# Fitting an antibody to a HicB-like antitoxin

How does a binder grip a surface where greasy side chains sit among glutamates and backbone groups that need hydrogen-bond partners? That is the problem posed by these strands and loops of a bacterial HicB-like antitoxin domain-containing protein.

The target: MFYTIKAMIYQGEESGFVAECVELPVVTQGATLDDVIRNLREALALHLEGEDLQALGFVARPPISVNFEMEPIYA

The starting antibody Fv: VH: QVQLVQSGAEVKKPGASVKVSCKAFGYTFTDYFMHWVRQAPGQGLEWVGWIFPENGITNYAQKFQGRVTMTRDTSISTAYMELSRLRSDDTAVYYCARVKLLVVGYDIWGQGTMVTVSS VL: DIQMTQSPSSVSASVGDRVTIACRASESVDDVLNWYQQRPGKAPQLLIYAADNLASGVPSRFSGSGSGTDFTLTINSLQPEDFATYYCQQQLSRYKTFGGGTKLEIK

Structure prediction before any mutation:
Amino acid sequence: MFYTIKAMIYQGEESGFVAECVELPVVTQGATLDDVIRNLREALALHLEGEDLQALGFVARPPISVNFEMEPIYA
Amino acid sequence: QVQLVQSGAEVKKPGASVKVSCKAFGYTFTDYFMHWVRQAPGQGLEWVGWIFPENGITNYAQKFQGRVTMTRDTSISTAYMELSRLRSDDTAVYYCARVKLLVVGYDIWGQGTMVTVSS
Amino acid sequence: DIQMTQSPSSVSASVGDRVTIACRASESVDDVLNWYQQRPGKAPQLLIYAADNLASGVPSRFSGSGSGTDFTLTINSLQPEDFATYYCQQQLSRYKTFGGGTKLEIK
Repeated sequence: MFYTIKAMIYQGEESGFVAECVELPVVTQGATLDDVIRNLREALALHLEGEDLQALGFVARPPISVNFEMEPIYA
Repeated sequence: QVQLVQSGAEVKKPGASVKVSCKAFGYTFTDYFMHWVRQAPGQGLEWVGWIFPENGITNYAQKFQGRVTMTRDTSISTAYMELSRLRSDDTAVYYCARVKLLVVGYDIWGQGTMVTVSS
Repeated sequence: DIQMTQSPSSVSASVGDRVTIACRASESVDDVLNWYQQRPGKAPQLLIYAADNLASGVPSRFSGSGSGTDFTLTINSLQPEDFATYYCQQQLSRYKTFGGGTKLEIK
């Protein structure tokens, strides 16, 4: 049973950010961190309108849990 | 039946580029990630990257950044992988493989495309 | 990248034997660990996903276990068709990685 919708956010290859979900086929991108978070929430909302979360193994109203990966500044 | 059919074998010289195609049959192409995995002769499997056909978002292994481009044409359910500035150690069989979710595995693989880079 | 280390690199065994193959991750991959079988000259095929779930059509003599960093593929009652190379693969991180493979030879 999944208590959260897990997602990973990381920096895009040239600029911006990519967000991908672990247990749902949802991936989006945005120019800023705020943009990608908003786009992820919107993409999930649209995807979930057509899905039965409990049939997919989730609790009824799972929050999103985000792991953010970024590179530090290297010399 | 669900299957992935790849383009034929390629022979290239160092410095050239190659573009491999992978056509999907029997399932909704835009519902699945398409991954590319290569295998040098006598060696193990090496992940190259993925594309999500619905929106074209990609993610490449660091080793291939700047040399690989993954694209798709949803009208013909076909994914493409292009590798540029080829060198002899790019000689491998290149596979496409689909996966629906990050928490599951590649359940359908293409037959593989041999790419040989020789002078 | 998360490094996946398989052991042994090769094993010879007899039909009917129980064979165990290990896979260790350099950091936790939770249970997002898959096993593939590759017969000579063929594309890999999914055996196990999410550490311990059999893929469709896979015989019950195959089983997976483990979580975190240490994983095991077990083949009970080895059959002649099990001659193949076996790969583990983690899919949790943004960069997916495979183990080096274990070649199983049947005496």

Numbering runs sequentially along each chain. Every structure and outcome here is computed, and none is confirmed by experiment. Each variant is built on and compared with the running best, and its substitutions carry forward only where stated.

## 1. Positions 50 and 94

Which way does affinity move with heavy-chain tryptophan 50 and light-chain arginine 94 both changed to methionine? Sharply downward, the prediction says. Trp50 lies against target Glu20 and Val27, while Arg94 meets target Tyr10 and hydrogen-bonds to the Gln11 backbone. Methionine offers neither a broad ring nor a side-chain donor, which may explain why no reliable complex emerges.

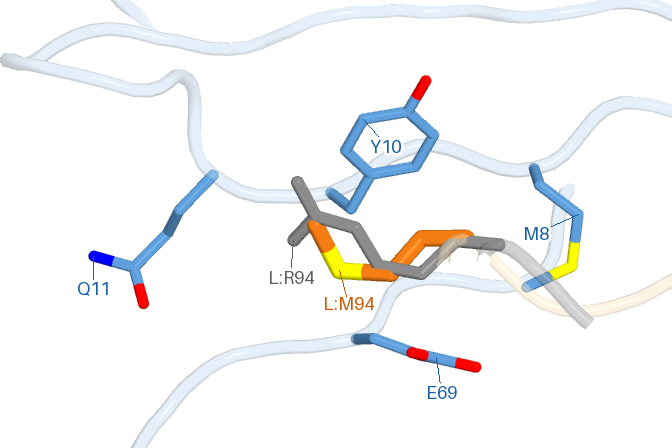
Light-chain arginine 94 (gray) to methionine (orange), with target Tyr10, Gln11 and Glu69 (blue). Dashes in these pictures mark polar contacts in a single prediction; the description keeps to bonds found in a majority of the models.

## 2. Positions 52 and 103

Might heavy-chain phenylalanine 52 to asparagine and valine 103 to isoleucine make a weaker binder? Yes, a far weaker one, as modelled. Phe52 covers target Val27, and Val103 meets target Val22 and Glu23. Losing the ring may matter, but the new arrangement is too uncertain to tell.

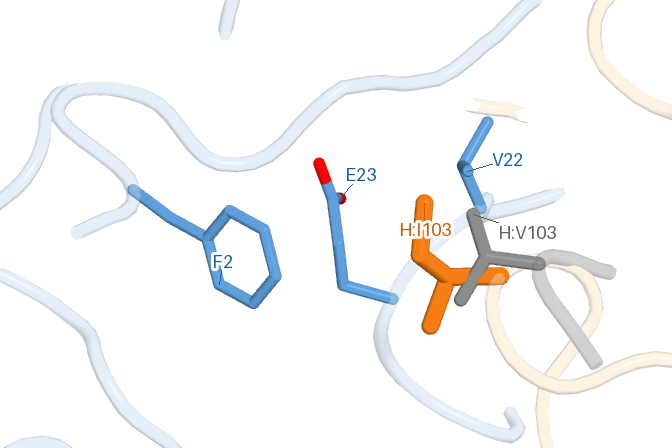
Heavy-chain valine 103 to isoleucine, with target Phe2, Val22 and Glu23.

## 3. Positions 57 and 59

What word describes heavy-chain isoleucine 57 to glutamate with asparagine 59 to serine? Decline, predicted to be steep. Ile57 rests along target Val27, Thr28 and Gln29, and Asn59 touches target Tyr10. The variant finds no dependable placement, perhaps because burying a charge there is costly.

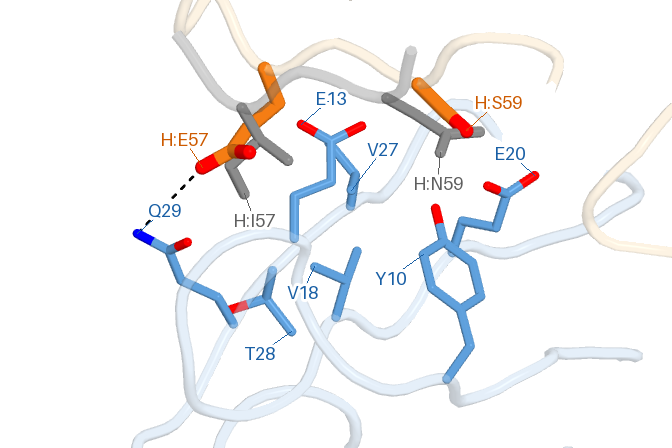
Heavy-chain isoleucine 57 to glutamate and asparagine 59 to serine, with target Tyr10, Val27 and Gln29.

## 4. Positions 57 and 96

Up, down or flat for heavy-chain isoleucine 57 to threonine with light-chain lysine 96 to aspartate? Predicted binding goes far down. The new contacts are unresolved, but threonine offers target Val27 less hydrocarbon, and aspartate could repel target Glu20, which the lysine grazes.

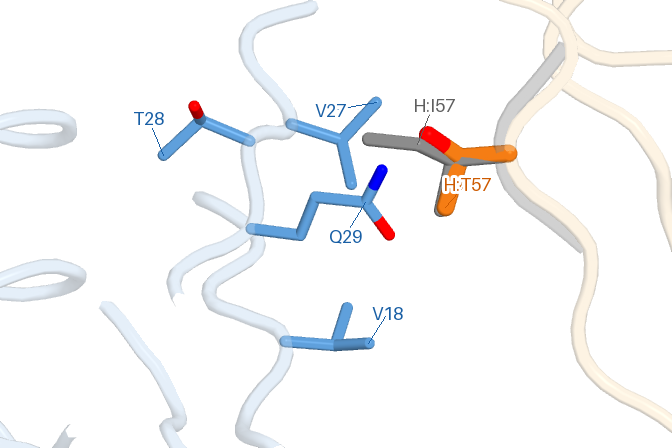
Heavy-chain isoleucine 57 to threonine, overlaid on the earlier pose, with target Val27, Thr28 and Gln29.

## 5. Positions 57 and 94

Does heavy-chain isoleucine 57 to aspartate with light-chain arginine 94 to lysine impair binding? Yes, severely, in the prediction. No trustworthy complex forms. Keeping a positive charge near target Tyr10 is not enough when the nonpolar contact with target Val27 is also altered.

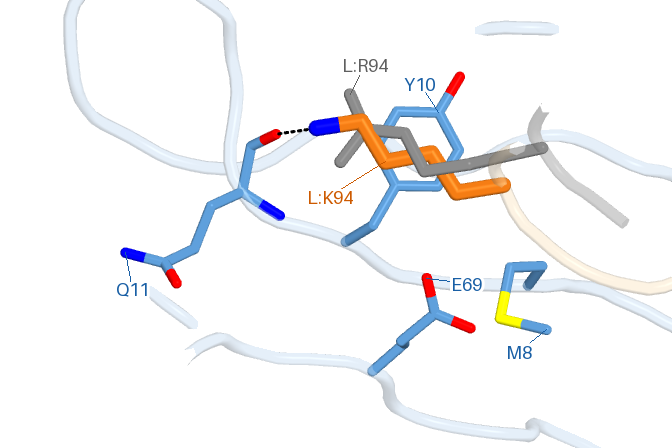
Light-chain arginine 94 to lysine, with target Tyr10, Gln11 and Glu69.

## 6. Positions 55 and 94

What happens with heavy-chain asparagine 55 to aspartate and light-chain arginine 94 to serine? Binding is expected to fall sharply. The original residues hydrogen-bond to the target backbone at Val27 and Gln11, respectively. Aspartate lacks asparagine's donor and serine lacks arginine's reach, plausible reasons why the binder cannot be placed reliably.

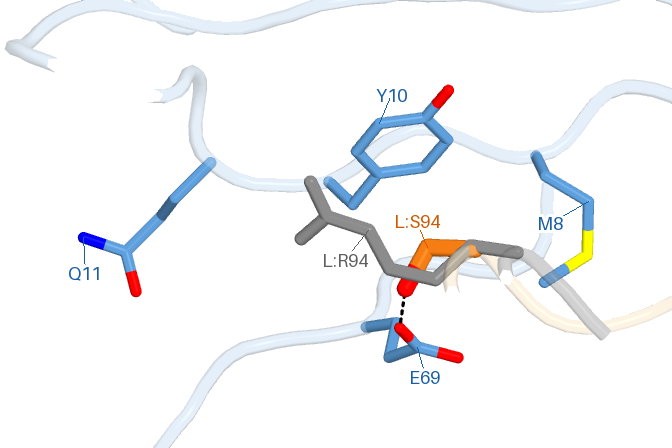
Light-chain arginine 94 to serine, with target Tyr10 and Gln11.

## 7. Positions 33 and 102

Where does affinity move with heavy-chain phenylalanine 33 to isoleucine and leucine 102 to phenylalanine? Hardly anywhere, as computed. The binder shifts, and Ile33 meets target Pro25 as well as Val27. Phe102 reaches target Leu24, Glu51 and Leu56, its backbone hydrogen bond moving from target Val22 to Glu23. Some heavy-chain contacts with target Tyr10 and Glu13 disappear, so gains may cancel losses.

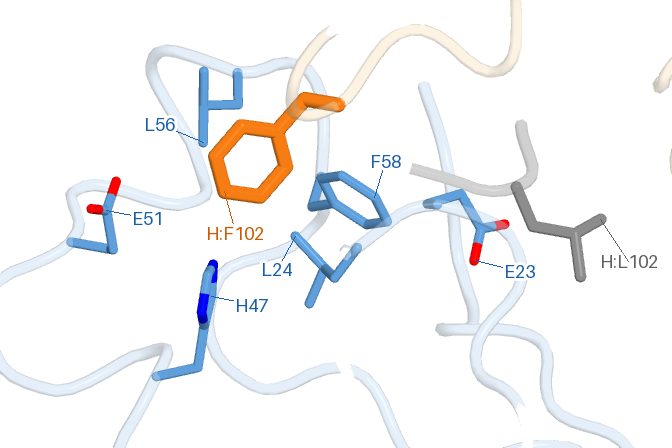
Heavy-chain leucine 102 to phenylalanine, the old binder overlaid on the new pose, with target Leu24, Glu51 and Leu56.

## 8. Positions 31 and 106

Would heavy-chain aspartate 31 to serine and tyrosine 106 to phenylalanine weaken binding? No, it is predicted to be about equivalent. Position 31 only brushes target Pro25 either way, and position 106 makes no lasting contact, so little seems at stake.

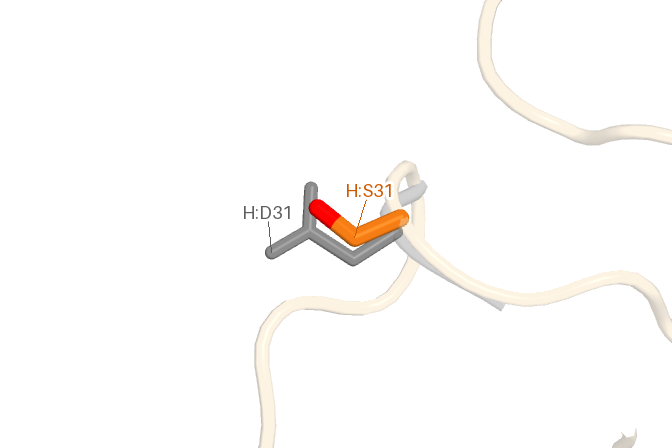
Heavy-chain aspartate 31 to serine, with no target residue close enough to draw.

## 9. Positions 59 and 96

What follows heavy-chain asparagine 59 to aspartate with light-chain lysine 96 to glutamate? Decline, and a large one in the model. The original residues sit by target Tyr10 and Glu20, respectively. The variant's geometry is uncertain, but added acids may clash with this glutamate-rich surface.

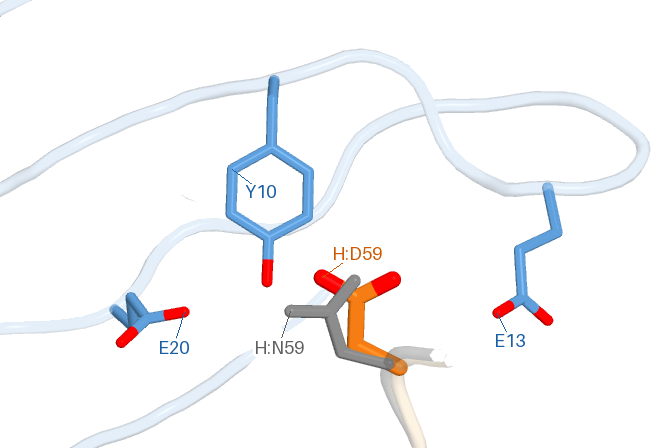
Heavy-chain asparagine 59 to aspartate, overlaid on the earlier pose, with target Tyr10, Glu13 and Glu20.

## 10. Positions 50 and 57

Is it up, down or flat for heavy-chain tryptophan 50 to asparagine with isoleucine 57 to tryptophan? Far down, by prediction. Both original residues press against target Val27, and no convincing complex remains. A new ring at 57 apparently cannot replace the one removed at 50.

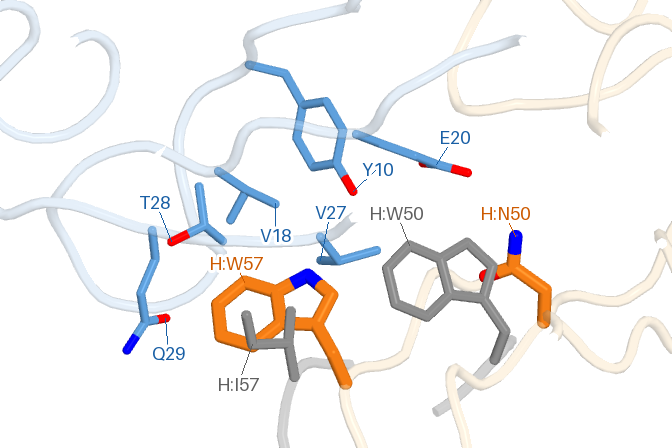
Heavy-chain tryptophan 50 to asparagine and isoleucine 57 to tryptophan, with target Glu20, Val27 and Gln29.

## 11. Positions 33 and 99

Do heavy-chain phenylalanine 33 to tyrosine and valine 99 to lysine impair binding? No, they improve predicted binding, and both join the running best. Tyr33 keeps the contact with target Val27, adds Glu20, and hydrogen-bonds to the target backbone at Cys21 and Val26. Where Val99 has no steady partner, Lys99 reaches the backbone of target Val22. Either new donor could contribute. Nearby, heavy-chain Leu102 moves its backbone bond from target Val22 to Glu23 and gains target Leu56.

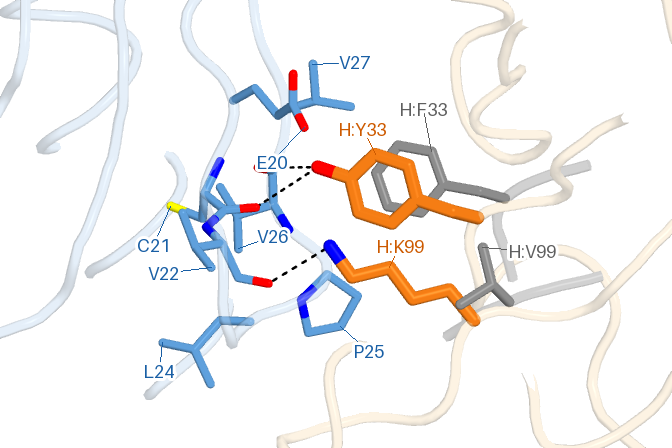
Heavy-chain phenylalanine 33 to tyrosine and valine 99 to lysine, with target Cys21, Val22, Val26 and Val27.

## 12. Positions 102 and 93

Might heavy-chain leucine 102 to aspartate with light-chain serine 93 to asparagine give a weaker binder? Yes, weaker as modelled. Leu102 nestles against target Glu23, Leu56 and Phe58, whereas aspartate merely skims Leu56 and loses the backbone bond. Position 93 grazes target Met8 either way, making 102 the likelier cause.

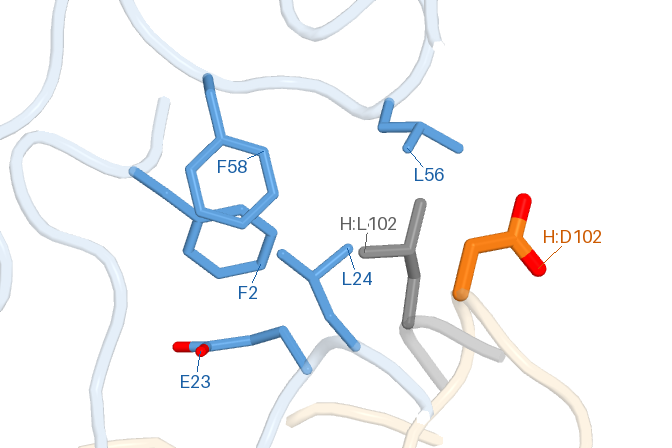
Heavy-chain leucine 102 to aspartate, with target Glu23, Leu56 and Phe58.

## 13. Positions 101 and 96

Which word fits heavy-chain leucine 101 to proline with light-chain lysine 96 to leucine? Improvement, the prediction says, and both carry forward. Pro101 keeps target Pro25 but loses Leu24. Leu96 gives up the salt bridge that lysine by now makes with target Glu20, while light-chain Arg94 gains one with target Glu69. Heavy-chain Tyr33 also loses its hold on target Glu20 and Cys21. Proline may steady the loop, but the contacts alone do not explain the gain.

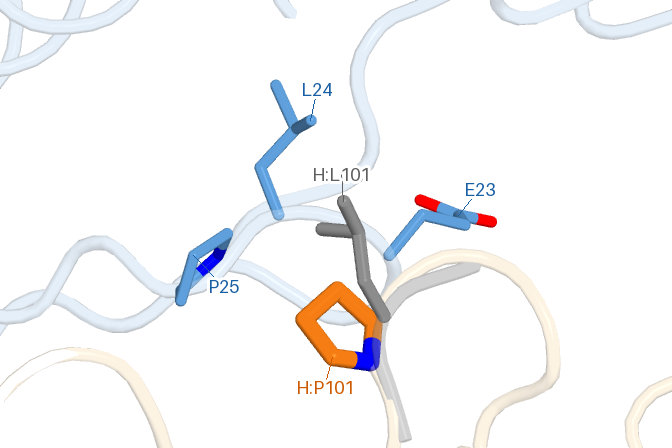
Heavy-chain leucine 101 to proline, with target Glu23, Leu24 and Pro25.

## 14. Positions 52 and 57

Does binding go up, go down or stay flat with heavy-chain phenylalanine 52 to tyrosine and isoleucine 57 to threonine? It is computed to go far down. Tyr52 retains target Pro25 and Val27 and adds a hydrogen bond to the Pro25 backbone. Thr57 loses target Thr28 but touches Val18 and hydrogen-bonds to Gln29. The new bonds may not repay the cost of stripping water from these hydroxyls.

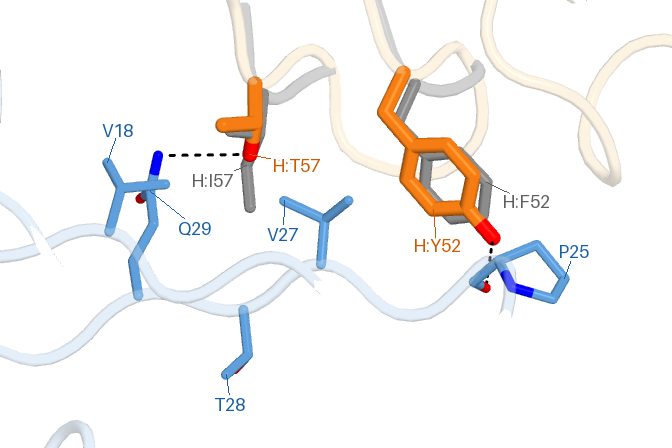
Heavy-chain phenylalanine 52 to tyrosine and isoleucine 57 to threonine, with target Pro25, Val27 and Gln29.

## 15. Positions 102 and 104

Is binding impaired by heavy-chain leucine 102 to asparagine with valine 104 to methionine? Yes, greatly, as predicted. Asn102 keeps the backbone bond to target Glu23 and adds a hydrogen bond to His47, but leaves Phe58. Met104 only brushes target Glu23, where valine fits against both Val22 and Glu23. Poorer nonpolar fit is a plausible cause.

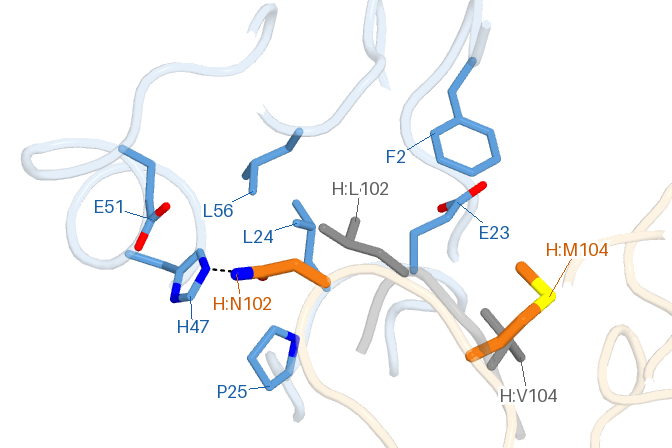
Heavy-chain leucine 102 to asparagine and valine 104 to methionine, with target Glu23, His47 and Leu56.

## 16. Positions 104 and 94

What becomes of binding with heavy-chain valine 104 to methionine and light-chain arginine 94 to serine? It is expected to drop steeply. The complex is poorly defined, but serine cannot reproduce arginine's salt bridge to target Glu69, and methionine may again fit badly by target Val22 and Glu23.

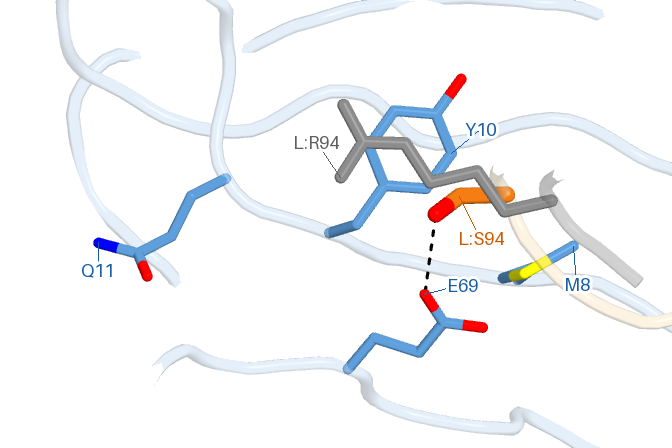
Light-chain arginine 94 to serine, with target Tyr10 and Glu69.

## 17. Positions 33 and 95

Which direction does affinity take with heavy-chain tyrosine 33 to aspartate and light-chain tyrosine 95 to asparagine? Steeply downward, in the model. The ring against target Val27 gives way to a negative charge near target Glu20, suggesting repulsion. Position 95 loses its faint touch on target Glu69, and light-chain Arg94 loses its salt bridge there.

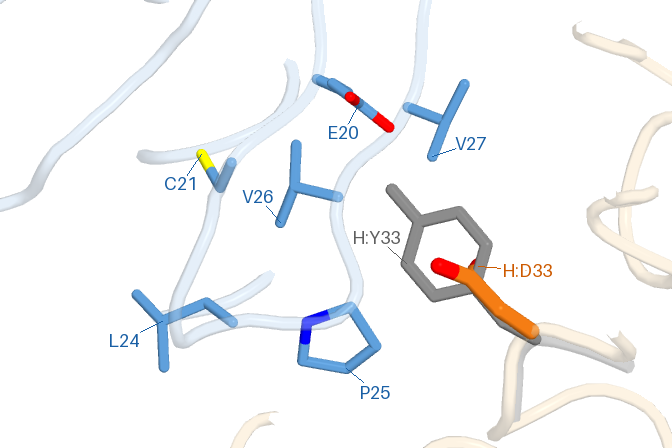
Heavy-chain tyrosine 33 to aspartate, with target Glu20 and Val27.

## 18. Positions 92 and 94

Would light-chain leucine 92 to tryptophan and arginine 94 to aspartate weaken the binder? Yes, by a wide predicted margin. Leu92 only skims target Lys6, Met8 and Val22. The new contacts are unknown, though tryptophan could crowd them and Asp94 could repel target Glu69.

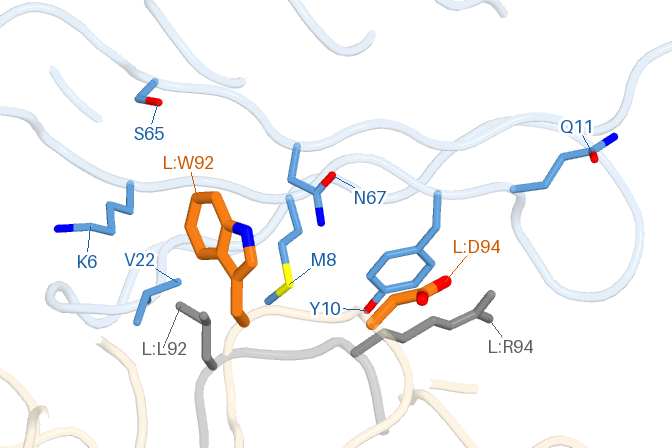
Light-chain leucine 92 to tryptophan and arginine 94 to aspartate, with target Lys6, Met8, Tyr10 and Val22.

## What does this target want?

The overall best is variant 13, predicted to bind far better than the start. It carries heavy-chain Tyr33, Lys99 and Pro101, and light-chain Leu96.

Its sequence: VH: QVQLVQSGAEVKKPGASVKVSCKAFGYTFTDYYMHWVRQAPGQGLEWVGWIFPENGITNYAQKFQGRVTMTRDTSISTAYMELSRLRSDDTAVYYCARKKPLVVGYDIWGQGTMVTVSS VL: DIQMTQSPSSVSASVGDRVTIACRASESVDDVLNWYQQRPGKAPQLLIYAADNLASGVPSRFSGSGSGTDFTLTINSLQPEDFATYYCQQQLSRYLTFGGGTKLEIK

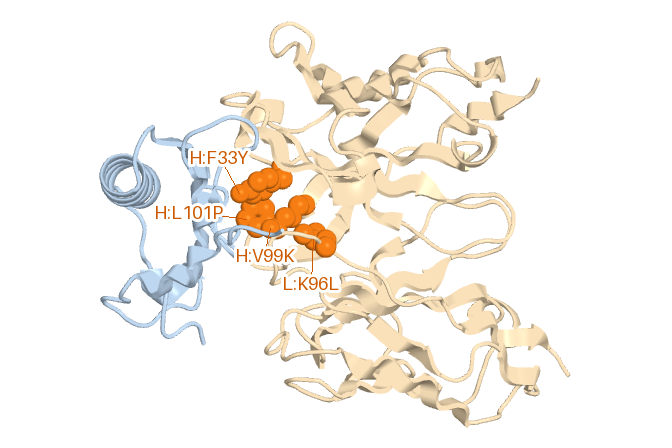
The final complex, target pale blue and binder pale orange, with side chains that differ from the start as orange spheres.

Because substitutions come in pairs, each position's preference is an inference. The predictions favor aromatic and nonpolar side chains around target Val27, supplied by heavy-chain Tyr33, Trp50, Phe52 and Ile57. They favor donors to the target backbone at heavy-chain Asn55 and Lys99. Along the heavy-chain loop, they favor Pro101 against target Pro25, a hydrophobic residue at 102 facing target Leu56 and Phe58, and compact Val104. Light-chain Arg94 supplies reach and charge for target Tyr10 and Glu69.

They disfavor acids at the contact positions tried on this already acidic surface, replacing light-chain Arg94, and trading the nonpolar fit of heavy-chain 52, 57 or 102 for polar groups, even when new hydrogen bonds appear.